# A Nanobody Interface on a BrnT Family Toxin

The target is a bacterial BrnT family toxin, and the binder is a nanobody. Structures and binding outcomes alike are computed here; nothing has been measured. Residues are numbered sequentially along each chain, not by an antibody scheme.

Target sequence: MTRHSKKRLFPEPIEFDWDEGNADKNWIRHHVSQNEAEFVFFNEPKFVFNDATHSKNEKRFVCLGKTRQGRHLFVSFIIREQKIRVISARDMTTKEHQEFDKYEKENS

Starting binder sequence: EVQLVESGGGTVQPGGSLRLSCEVSGTIGLFAAFGWDRQAPGKQRELVATINVFDDTDYADSVKGRFAISRDKDKNTVYLEMNNLKPEDTAVYYCDVQQPTRRGNYEETSWGQGTQVTVSS

This is the structural model for those sequences.
């Protein structure tokens, strides 16, 4: 009755695409370093989903997770030429943090 | 496993309204996206509306201002309010959910059997 299909989310190995267009933006706007944004993709728990509101021209995703120091980040990204290109990296809002904590508890 | 059951379809006149419902059961991840797709005979399946767990919504251009997607978290139900219906809205409407697999390497899409909406003069 209910049907299922699967589609690969990440290229492997995980590599990042940084250039002048995105390298300093998240530090300037949100004090999130490249290292912090990258760490989230290797840390657990993390949750990745399609950002349907921004996926019309190029499929955009969000990764929610924690940095090494426990900072809760919302990282928006695209896949370009088999690399992760970070579009935006910021702290989770209170609402996002609450939902993350709820599911982290349920999945521990 | 996620299970989805659509209901609420029917036949209505142009300009009419319908409310579709989708009962969702099973394990739903933190950042699952829910949606409605439709498929008319001889056409490709088309995304109609989406809503995530934060209630952020998006709509196909052809339905903006006429359709509204919503959720009831207590009932695990997703709704599609359809207003000012047109003959071109005639299709089978499917409820779906997209979420990453447990390991995060894949996105799983699940969808139900569909519910028929017919708009005829």
């Amino acid at each position: 009755m209910t049907r299922h299909s699967k589609k690969r989310l990440f290229p492997e190995p995980i590599e990042f695409d940084w250039d002048e267009g995105n390298a300093d933006k998240n530090w300037i706007r949100h004090h999130v370093s490249q290292n912090e944004a990258e760490f989230v993709f290797f840390n657990e728990p993390k949750f990745v989903f399609n950002d349907a509101t921004h996926s019309k021209n190029e499929k955009r995703f969000v990764c929610l997770g924690k940095t090494r120091q426990g900072r809760h980040l919302f990282v928006s990204f695209i896949i370009r030429e088999q690399k992760i290109r970070v579009i935006s990296a910021r702290d989770m809002t209170t609402k996002e943090h609450q939902e993350f904590d709820k599911y982290e508890k349920e999945n521990s | 496993e996620v299970q989805l059951v659509e209901s609420g379809g029917g036949t209505v006149q142009p300009g009419g309204s319908l409310r579709l419902s989708c009962e969702v059961s099973g394990t739903i991840g933190l950042f699952a996206a829910f949606g409605w797709d439709r498929q008319a005979p001889g056409k490709q399946r088309e995304l109609v509306a989406t809503i995530n767990v934060f209630d952020d919504t998006d709509y196909a251009d052809s339905v903006k201002g006429r359709f509204a997607i919503s959720r009831d978290k207590d009932k695990n139900t997703v709704y599609l309010e359809m207003n000012n219906l047109k003959p071109e809205d005639t299709a089978v409407y499917y409820c779906d959910v997209q979420q990453p697999t447990r390991r995060g390497n894949y996105e799983e899409t699940s969808w139900g059997q569909g519910t028929q909406v017919t708009v005829s003069s």

## CDR1 and CDR2 beside the target's helix

The first variant is L30->R/N52->T, one swap in CDR1 and one in CDR2. The thing to know about L30->R/N52->T is that it is predicted to strengthen the interaction with the target. The starting binder has no reliable modelled pose, so the old contacts can't be described. In the new model, R30 lies against the target's helix residue E106, while T52 has no steady partner. Opposite charges at R30 and E106 may help, but the two swaps are not separated. Both carry forward, and this variant becomes the incumbent.

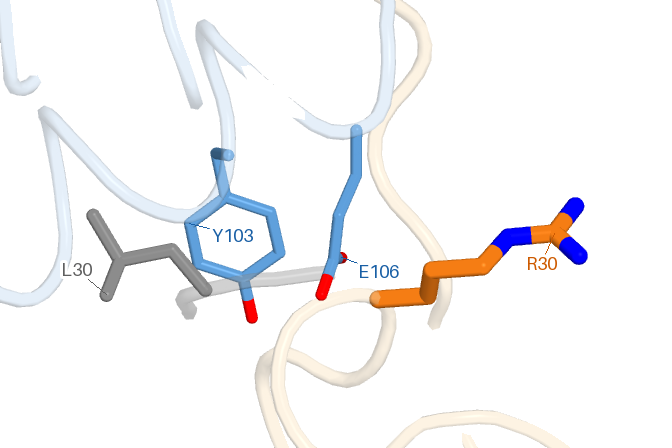
Close-up of L30->R near the target's Y103 and E106, with the old side chain in gray, the new one in orange and the target's residues in blue. These views use one predicted model apiece and draw its polar contacts as dashes; the description keeps to bonds found in a majority of the models.

## CDR3 along the target's first strand

The next variant, R102->S/Y106->E, changes two CDR3 positions. The R102->S/Y106->E mutant should bind the target less avidly than the incumbent. In the incumbent, R102 rests on the target's P45 and N107, and its side chain hydrogen-bonds to the backbone of the target's E104. Y106 lies across the target's K6, K7 and R8, with a hydrogen bond to R8. The variant has no trustworthy pose, so its new contacts are unknown. Losing the broad aromatic ring of Y106 is a likely part of the problem, even though glutamate's charge is opposite to that of this basic strand. The incumbent stays.

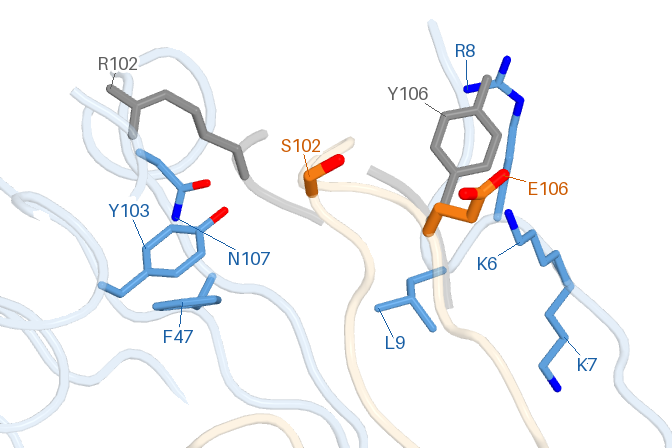
Close-up of R102->S and Y106->E near the target's K6, K7, R8, L9, F47, Y103 and N107.

F54->H/Y106->Q pairs a CDR2 swap with another at position 106. Carrying F54->H/Y106->Q, the binder is predicted to be impaired in binding relative to the incumbent. F54 had been resting on the target's L64, K95, E96 and E99, where a strand meets a helix, and Y106 again covered K6, K7 and R8. Neither replacement can be placed with confidence. Both swaps trade a large aromatic side chain for a smaller, more polar one, which plausibly costs contact area. Neither is kept.

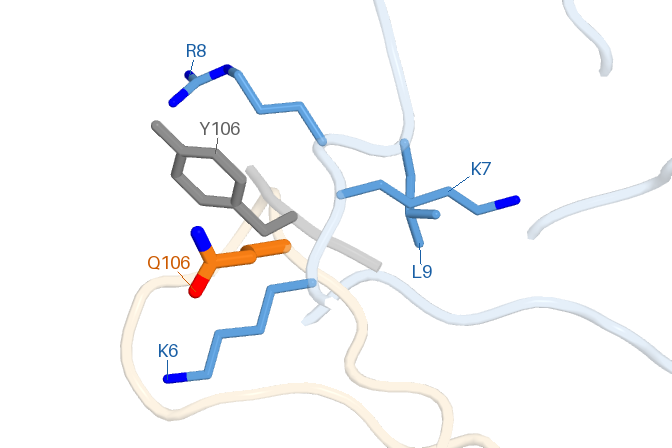
Close-up of Y106->Q near the target's K6, K7, R8 and L9.

## CDR1 and CDR3 over the target's central strand

F31->N/P100->Y joins a CDR1 swap to one in CDR3. As a result of F31->N/P100->Y, affinity toward the target is predicted to be gained. F31 offered a backbone hydrogen bond to the target's Y103. N31 instead sits against F47 and V48, and its side chain hydrogen-bonds to the backbone of V48. P100 touched F47 and Y103, whereas Y100 reaches L9, V48, F49 and F61. A large aromatic ring suits that mostly hydrophobic patch, a reasonable inference for Y100. The model also loses R30's contact with E106, so the gain isn't free of cost. Both swaps join the incumbent.

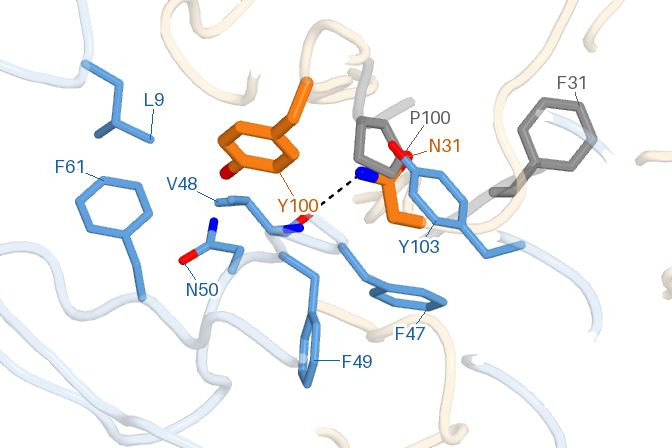
Close-up of F31->N and P100->Y near the target's L9, F47, V48, F49, N50, F61 and Y103.

In A33->T/V53->P, the swaps fall in CDR1 and CDR2. The A33->T/V53->P variant of the binder is predicted to gain affinity, by a large margin. A33 merely came near the target's N50; T33 sits against it, and its side chain hydrogen-bonds to the N50 backbone. V53 touched F47 and F49, and P53 keeps only F49. Threonine's added hydroxyl fits the new polar contact, though the gain belongs to the pair. R30 also regains E106, and the binder's D55 forms a salt bridge with the target's K95. This variant is the new incumbent.

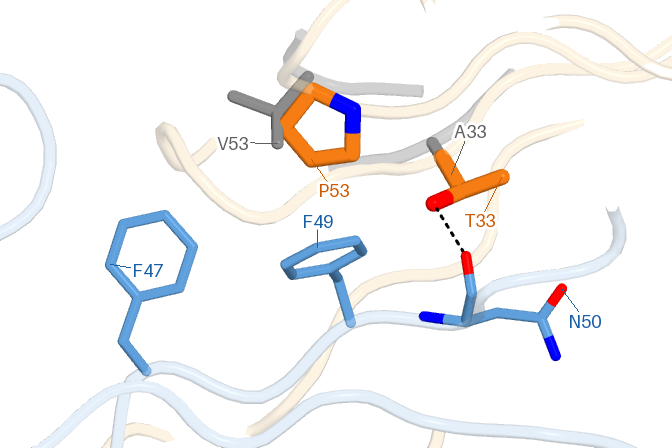
Close-up of A33->T and V53->P near the target's F47, F49 and N50.

## The arginine at position 30 and its neighbors

R30->H/Q98->Y changes CDR1 and CDR3. The thing to know about R30->H/Q98->Y is that it is predicted to leave the interaction with the target about as it was. R30 forms salt bridges with the target's E99 and E106 and lies against F47, K102, Y103 and E106. H30 keeps F47 and E106, with a hydrogen bond to the latter. Q98 sat against N50; Y98 comes only loosely near N50 and K59. Histidine's polar ring may preserve enough of the E106 interaction to compensate. Without an improvement, the swaps are not carried forward.

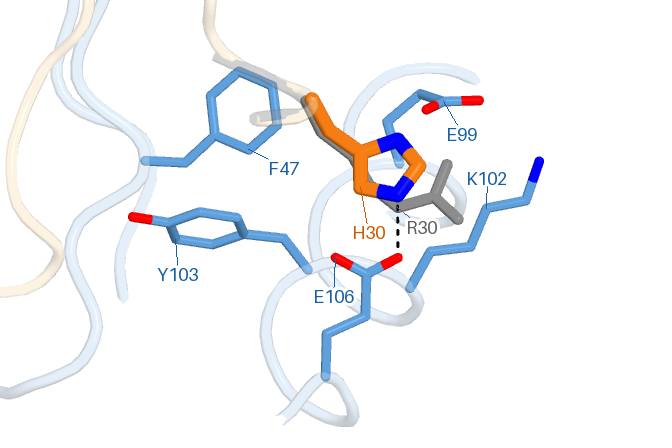
Close-up of R30->H near the target's F47, E99, K102, Y103 and E106.

With R30->L/P53->V, position 30 becomes hydrophobic and position 53 returns to valine. The R30->L/P53->V mutant should bind the target less avidly than the incumbent. L30 still touches K102, Y103 and E106, but both salt bridges go. V53 exchanges P53's contact with F49 for one with F47. D55 also loses its salt bridge with K95. An uncharged side chain beside two glutamates is a plausible weakness, though position 53 may contribute as well. The incumbent keeps R30 and P53.

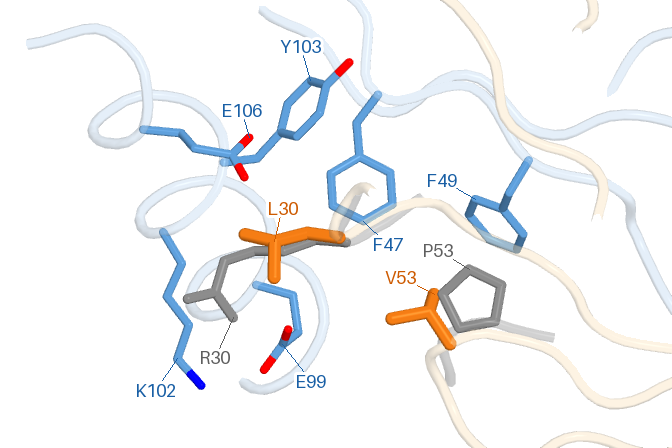
Close-up of R30->L and P53->V near the target's F47, F49, E99, K102, Y103 and E106.

## CDR2 across the strand and the neighboring loop

T33->W/T52->V tests two positions close to the target's central strand and the loop after it. Carrying T33->W/T52->V, the binder is expected to be impaired in binding relative to the incumbent. W33 touches F49 as well as N50, but the hydrogen bond to the N50 backbone disappears. T52 rested on F49, while V52 moves to A52. The larger ring brings more contact yet can't replace that hydrogen bond, which may matter here. The swaps are dropped.

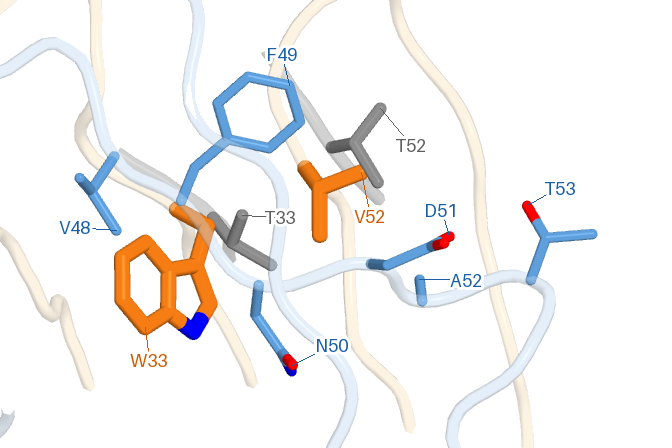
Close-up of T33->W and T52->V near the target's V48, F49, N50, D51, A52 and T53.

D58->Y/S110->T combines a CDR2 swap with one late in CDR3. As a result of D58->Y/S110->T, affinity toward the target is predicted to be neither gained nor lost to any real degree. D58 lies against the target's T53, and Y58 shifts to A52. S110 hydrogen-bonds to H4; T110 keeps that bond and adds contact with the same residue. Serine and threonine both carry a hydroxyl, which fits the similar result. The incumbent remains unchanged.

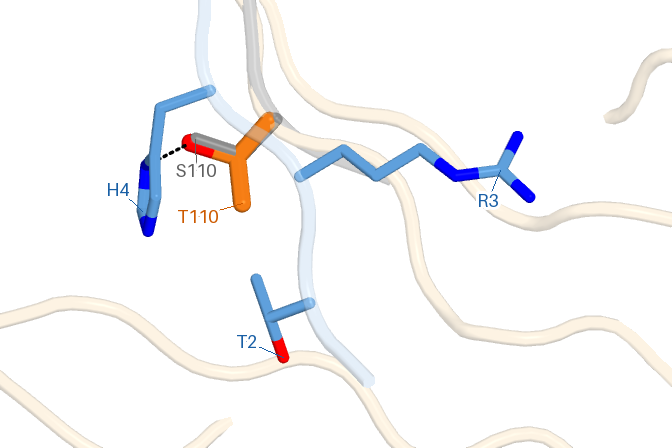
Close-up of S110->T near the target's T2, R3 and H4.

## The helix again, from CDR1, CDR2 and CDR3

R30->K/F54->R/R102->F touches all three CDRs. The R30->K/F54->R/R102->F variant is predicted to lose affinity, and heavily. K30 retains only F47, without the salt bridges R30 made. F54 had rested on F47, F49, L64, K95, E96 and E99; R54 keeps F49 and gains a salt bridge with E96, but lies near the like-charged R90. F102 gains contact with P45, Y103 and N107. Replacing F54's aromatic ring with a charge probably hurts its hydrophobic contacts, but the three effects can't be separated. None of the swaps is kept.

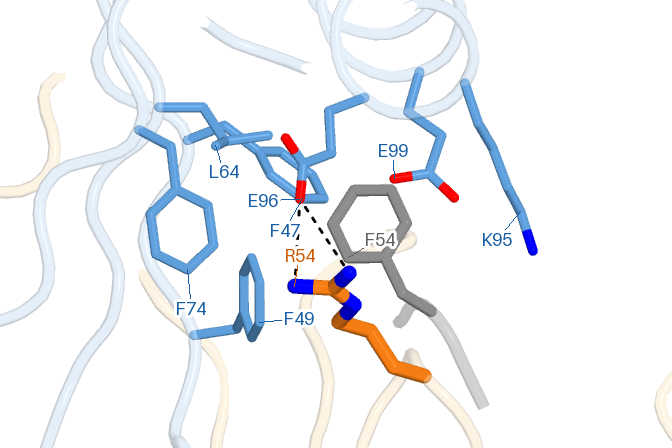
Close-up of F54->R near the target's F47, F49, L64, F74, K95, E96 and E99.

R30->L/T33->S/G104->T returns to leucine at position 30 and adds two small polar side chains. The thing to know about R30->L/T33->S/G104->T is that it is predicted to weaken the interaction with the target. L30 again loses the salt bridges with E99 and E106. S33 keeps T33's contact and hydrogen bond with N50. G104 lay loosely near L9, F10, K46 and V48, while T104 is near only R8. The missing charge at position 30 is a plausible contributor, not a proven one. The incumbent stands.

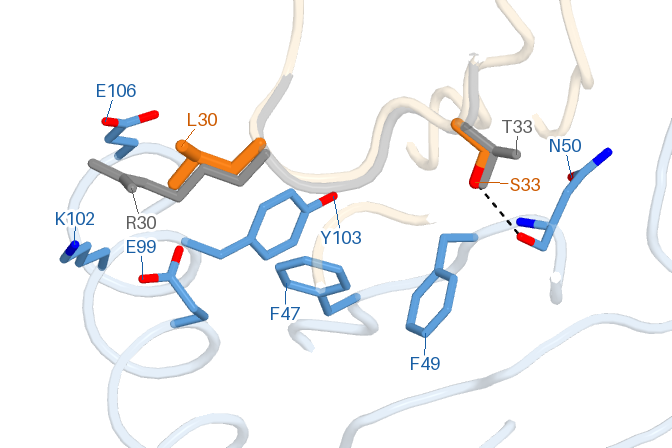
Close-up of R30->L and T33->S near the target's F47, F49, N50, E99, K102, Y103 and E106.

T50->Y/F54->D makes one CDR2 side chain larger and another acidic. The T50->Y/F54->D mutant should bind the target less avidly than the incumbent. Y50 keeps T50's contact with A52 and adds contact and a hydrogen bond with H54. D54, however, retains only a faint approach to F49 from F54's broad set of contacts. An acid near the target's E96 and E99 is likely to be unfavorable, although the Y50 swap remains entangled in the result. Neither swap advances.

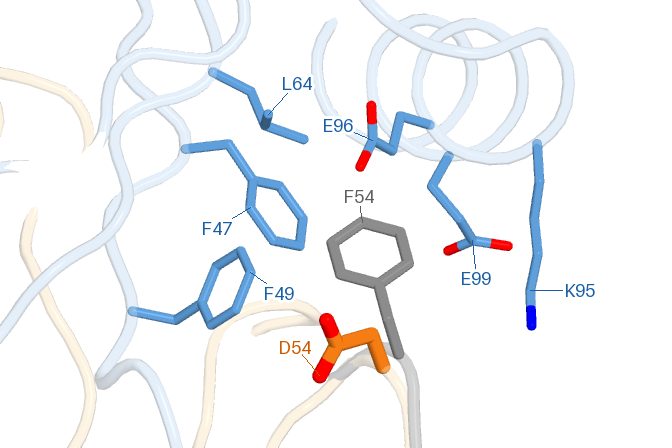
Close-up of F54->D near the target's F47, F49, L64, K95, E96 and E99.

P53->L/S110->G alters CDR2 and the end of CDR3. Carrying P53->L/S110->G, the binder is predicted to be badly impaired in binding relative to the incumbent. L53 actually touches more of the target than P53 did: F47 and E99 as well as F49. G110 lies near R3 and H4 but has no side chain to replace S110's hydrogen bond to H4. That loss may contribute, yet the listed contacts don't account for so large a drop. The incumbent keeps P53 and S110.

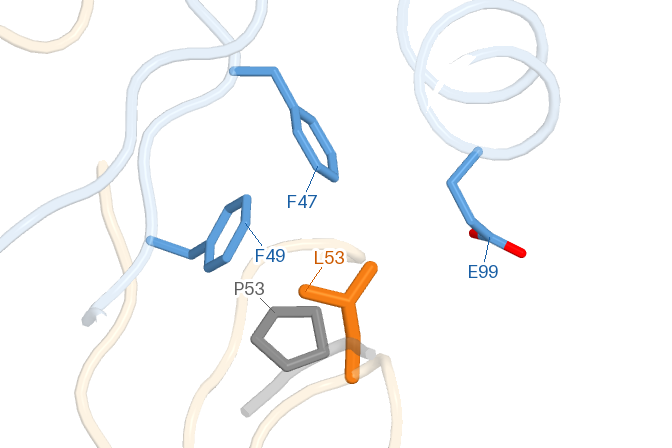
Close-up of P53->L near the target's F47, F49 and E99.

## CDR3 between the strands and the helix

Q98->S/R102->F/E107->L changes three CDR3 positions. As a result of Q98->S/R102->F/E107->L, affinity toward the target is predicted to be gained. S98 exchanges Q98's contact with N50 for a hydrogen bond. R102 had hydrogen bonds with K46 and the N107 backbone; F102 lies against P45, K46 and N107. E107 gives up a salt bridge with K59, but L107 keeps the backbone pairing with K7 and rests on F61. A hydrophobic side chain suits F61, though no single swap can claim the gain. All three enter the incumbent.

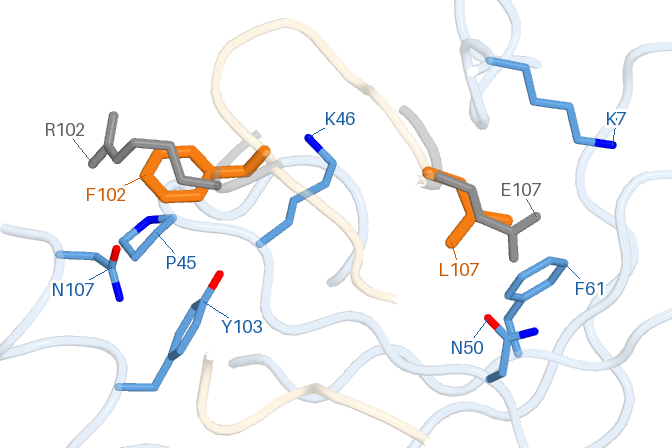
Close-up of R102->F and E107->L near the target's K7, P45, K46, N50, F61, Y103 and N107.

D56->V/N105->W spans CDR2 and CDR3. The D56->V/N105->W variant of the binder is predicted to lose affinity by a large margin. Position 56 stays only loosely near A52. N105 makes a side-chain hydrogen bond to the F10 backbone and pairs through its own backbone with L9. W105 keeps the L9 pairing, touches R8, F10, I14 and K46, and hydrogen-bonds to E44, but loses the bond to F10. Tryptophan's bulk may disturb the fit; the contacts alone don't explain the drop. The incumbent is retained.

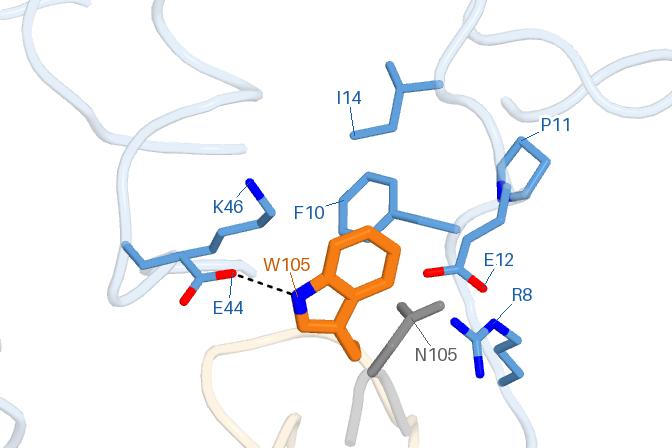
Close-up of N105->W near the target's R8, F10, P11, E12, I14, E44 and K46.

## Positions 30, 53 and 106 together

R30->V/P53->T/Y106->Q changes one position in each CDR. The thing to know about R30->V/P53->T/Y106->Q is that it is predicted to weaken the interaction with the target severely. Before the swaps, R30 bridges E99 and E106, P53 rests on F49, and Y106 covers K6, K7 and R8. Afterwards, no pose is dependable enough to assign replacement contacts. Losing R30's charge and Y106's ring together is a plausible cause, but the share of each is unknown. The incumbent is unchanged.

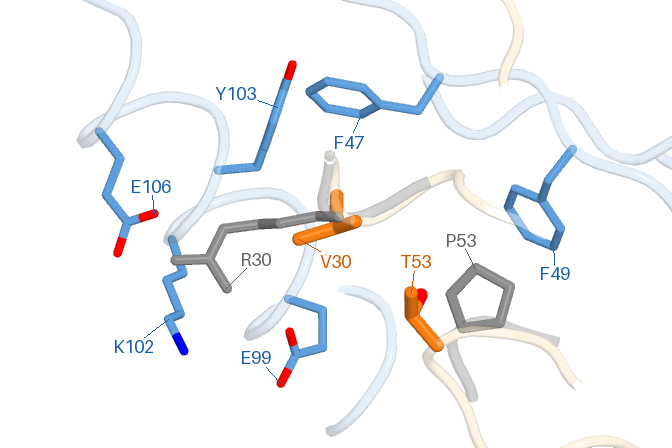
Close-up of R30->V and P53->T near the target's F47, F49, E99, K102, Y103 and E106.

The best design overall is therefore the Q98->S/R102->F/E107->L variant, which also carries R30, N31, T33, T52, P53 and Y100 from earlier variants. It is predicted to bind far better than the starting binder.

Final binder sequence: EVQLVESGGGTVQPGGSLRLSCEVSGTIGRNATFGWDRQAPGKQRELVATITPFDDTDYADSVKGRFAISRDKDKNTVYLEMNNLKPEDTAVYYCDVSQYTFRGNYLETSWGQGTQVTVSS

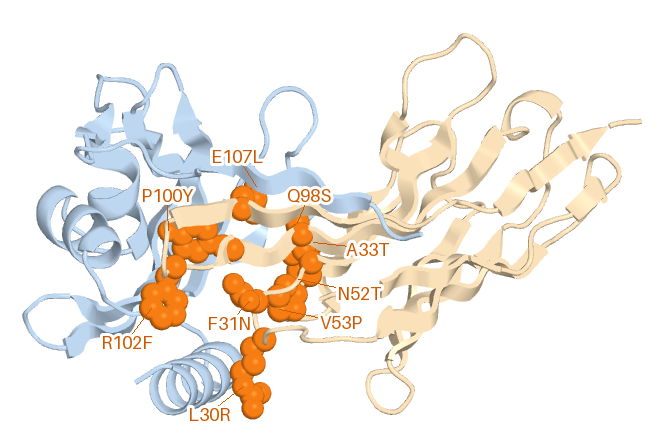
The whole final complex, with the target in pale blue, the binder in pale orange and the side chains that differ from the start as orange spheres.

## What this target wants from a binder

The predictions favor a binder that meets the target's helix with both charge and an aromatic ring. At position 30, arginine reaches E99 and E106. Histidine is tolerated in one pairing, while leucine, lysine and valine appear only in weaker combinations. At position 54, phenylalanine spans F49, L64 and the helix; histidine, arginine and aspartate all accompany losses.

Over the central strand, the predictions favor T33 for its hydrogen bond to N50, P53 against F49, and Y100 across L9, F10, K46 and V48. Valine, leucine and threonine at position 53 all sit in weaker designs, but never as isolated swaps.

Along the first strand, Y106 is worth keeping over K6, K7 and R8: glutamine and glutamate both coincide with unreliable poses. L107 suits F61, and a hydroxyl at position 110 suits H4. Position 102 depends on company, since phenylalanine appears in both a losing and a winning combination. Position 98 also seems permissive.

What to avoid, then, is an acid at position 54, loss of the charge at 30 or the ring at 106, and the assumption that more contact means better binding. L53 and W105 both add contacts in variants predicted to be much weaker. Because every variant combines swaps, these are preferences to test one at a time, not settled rules.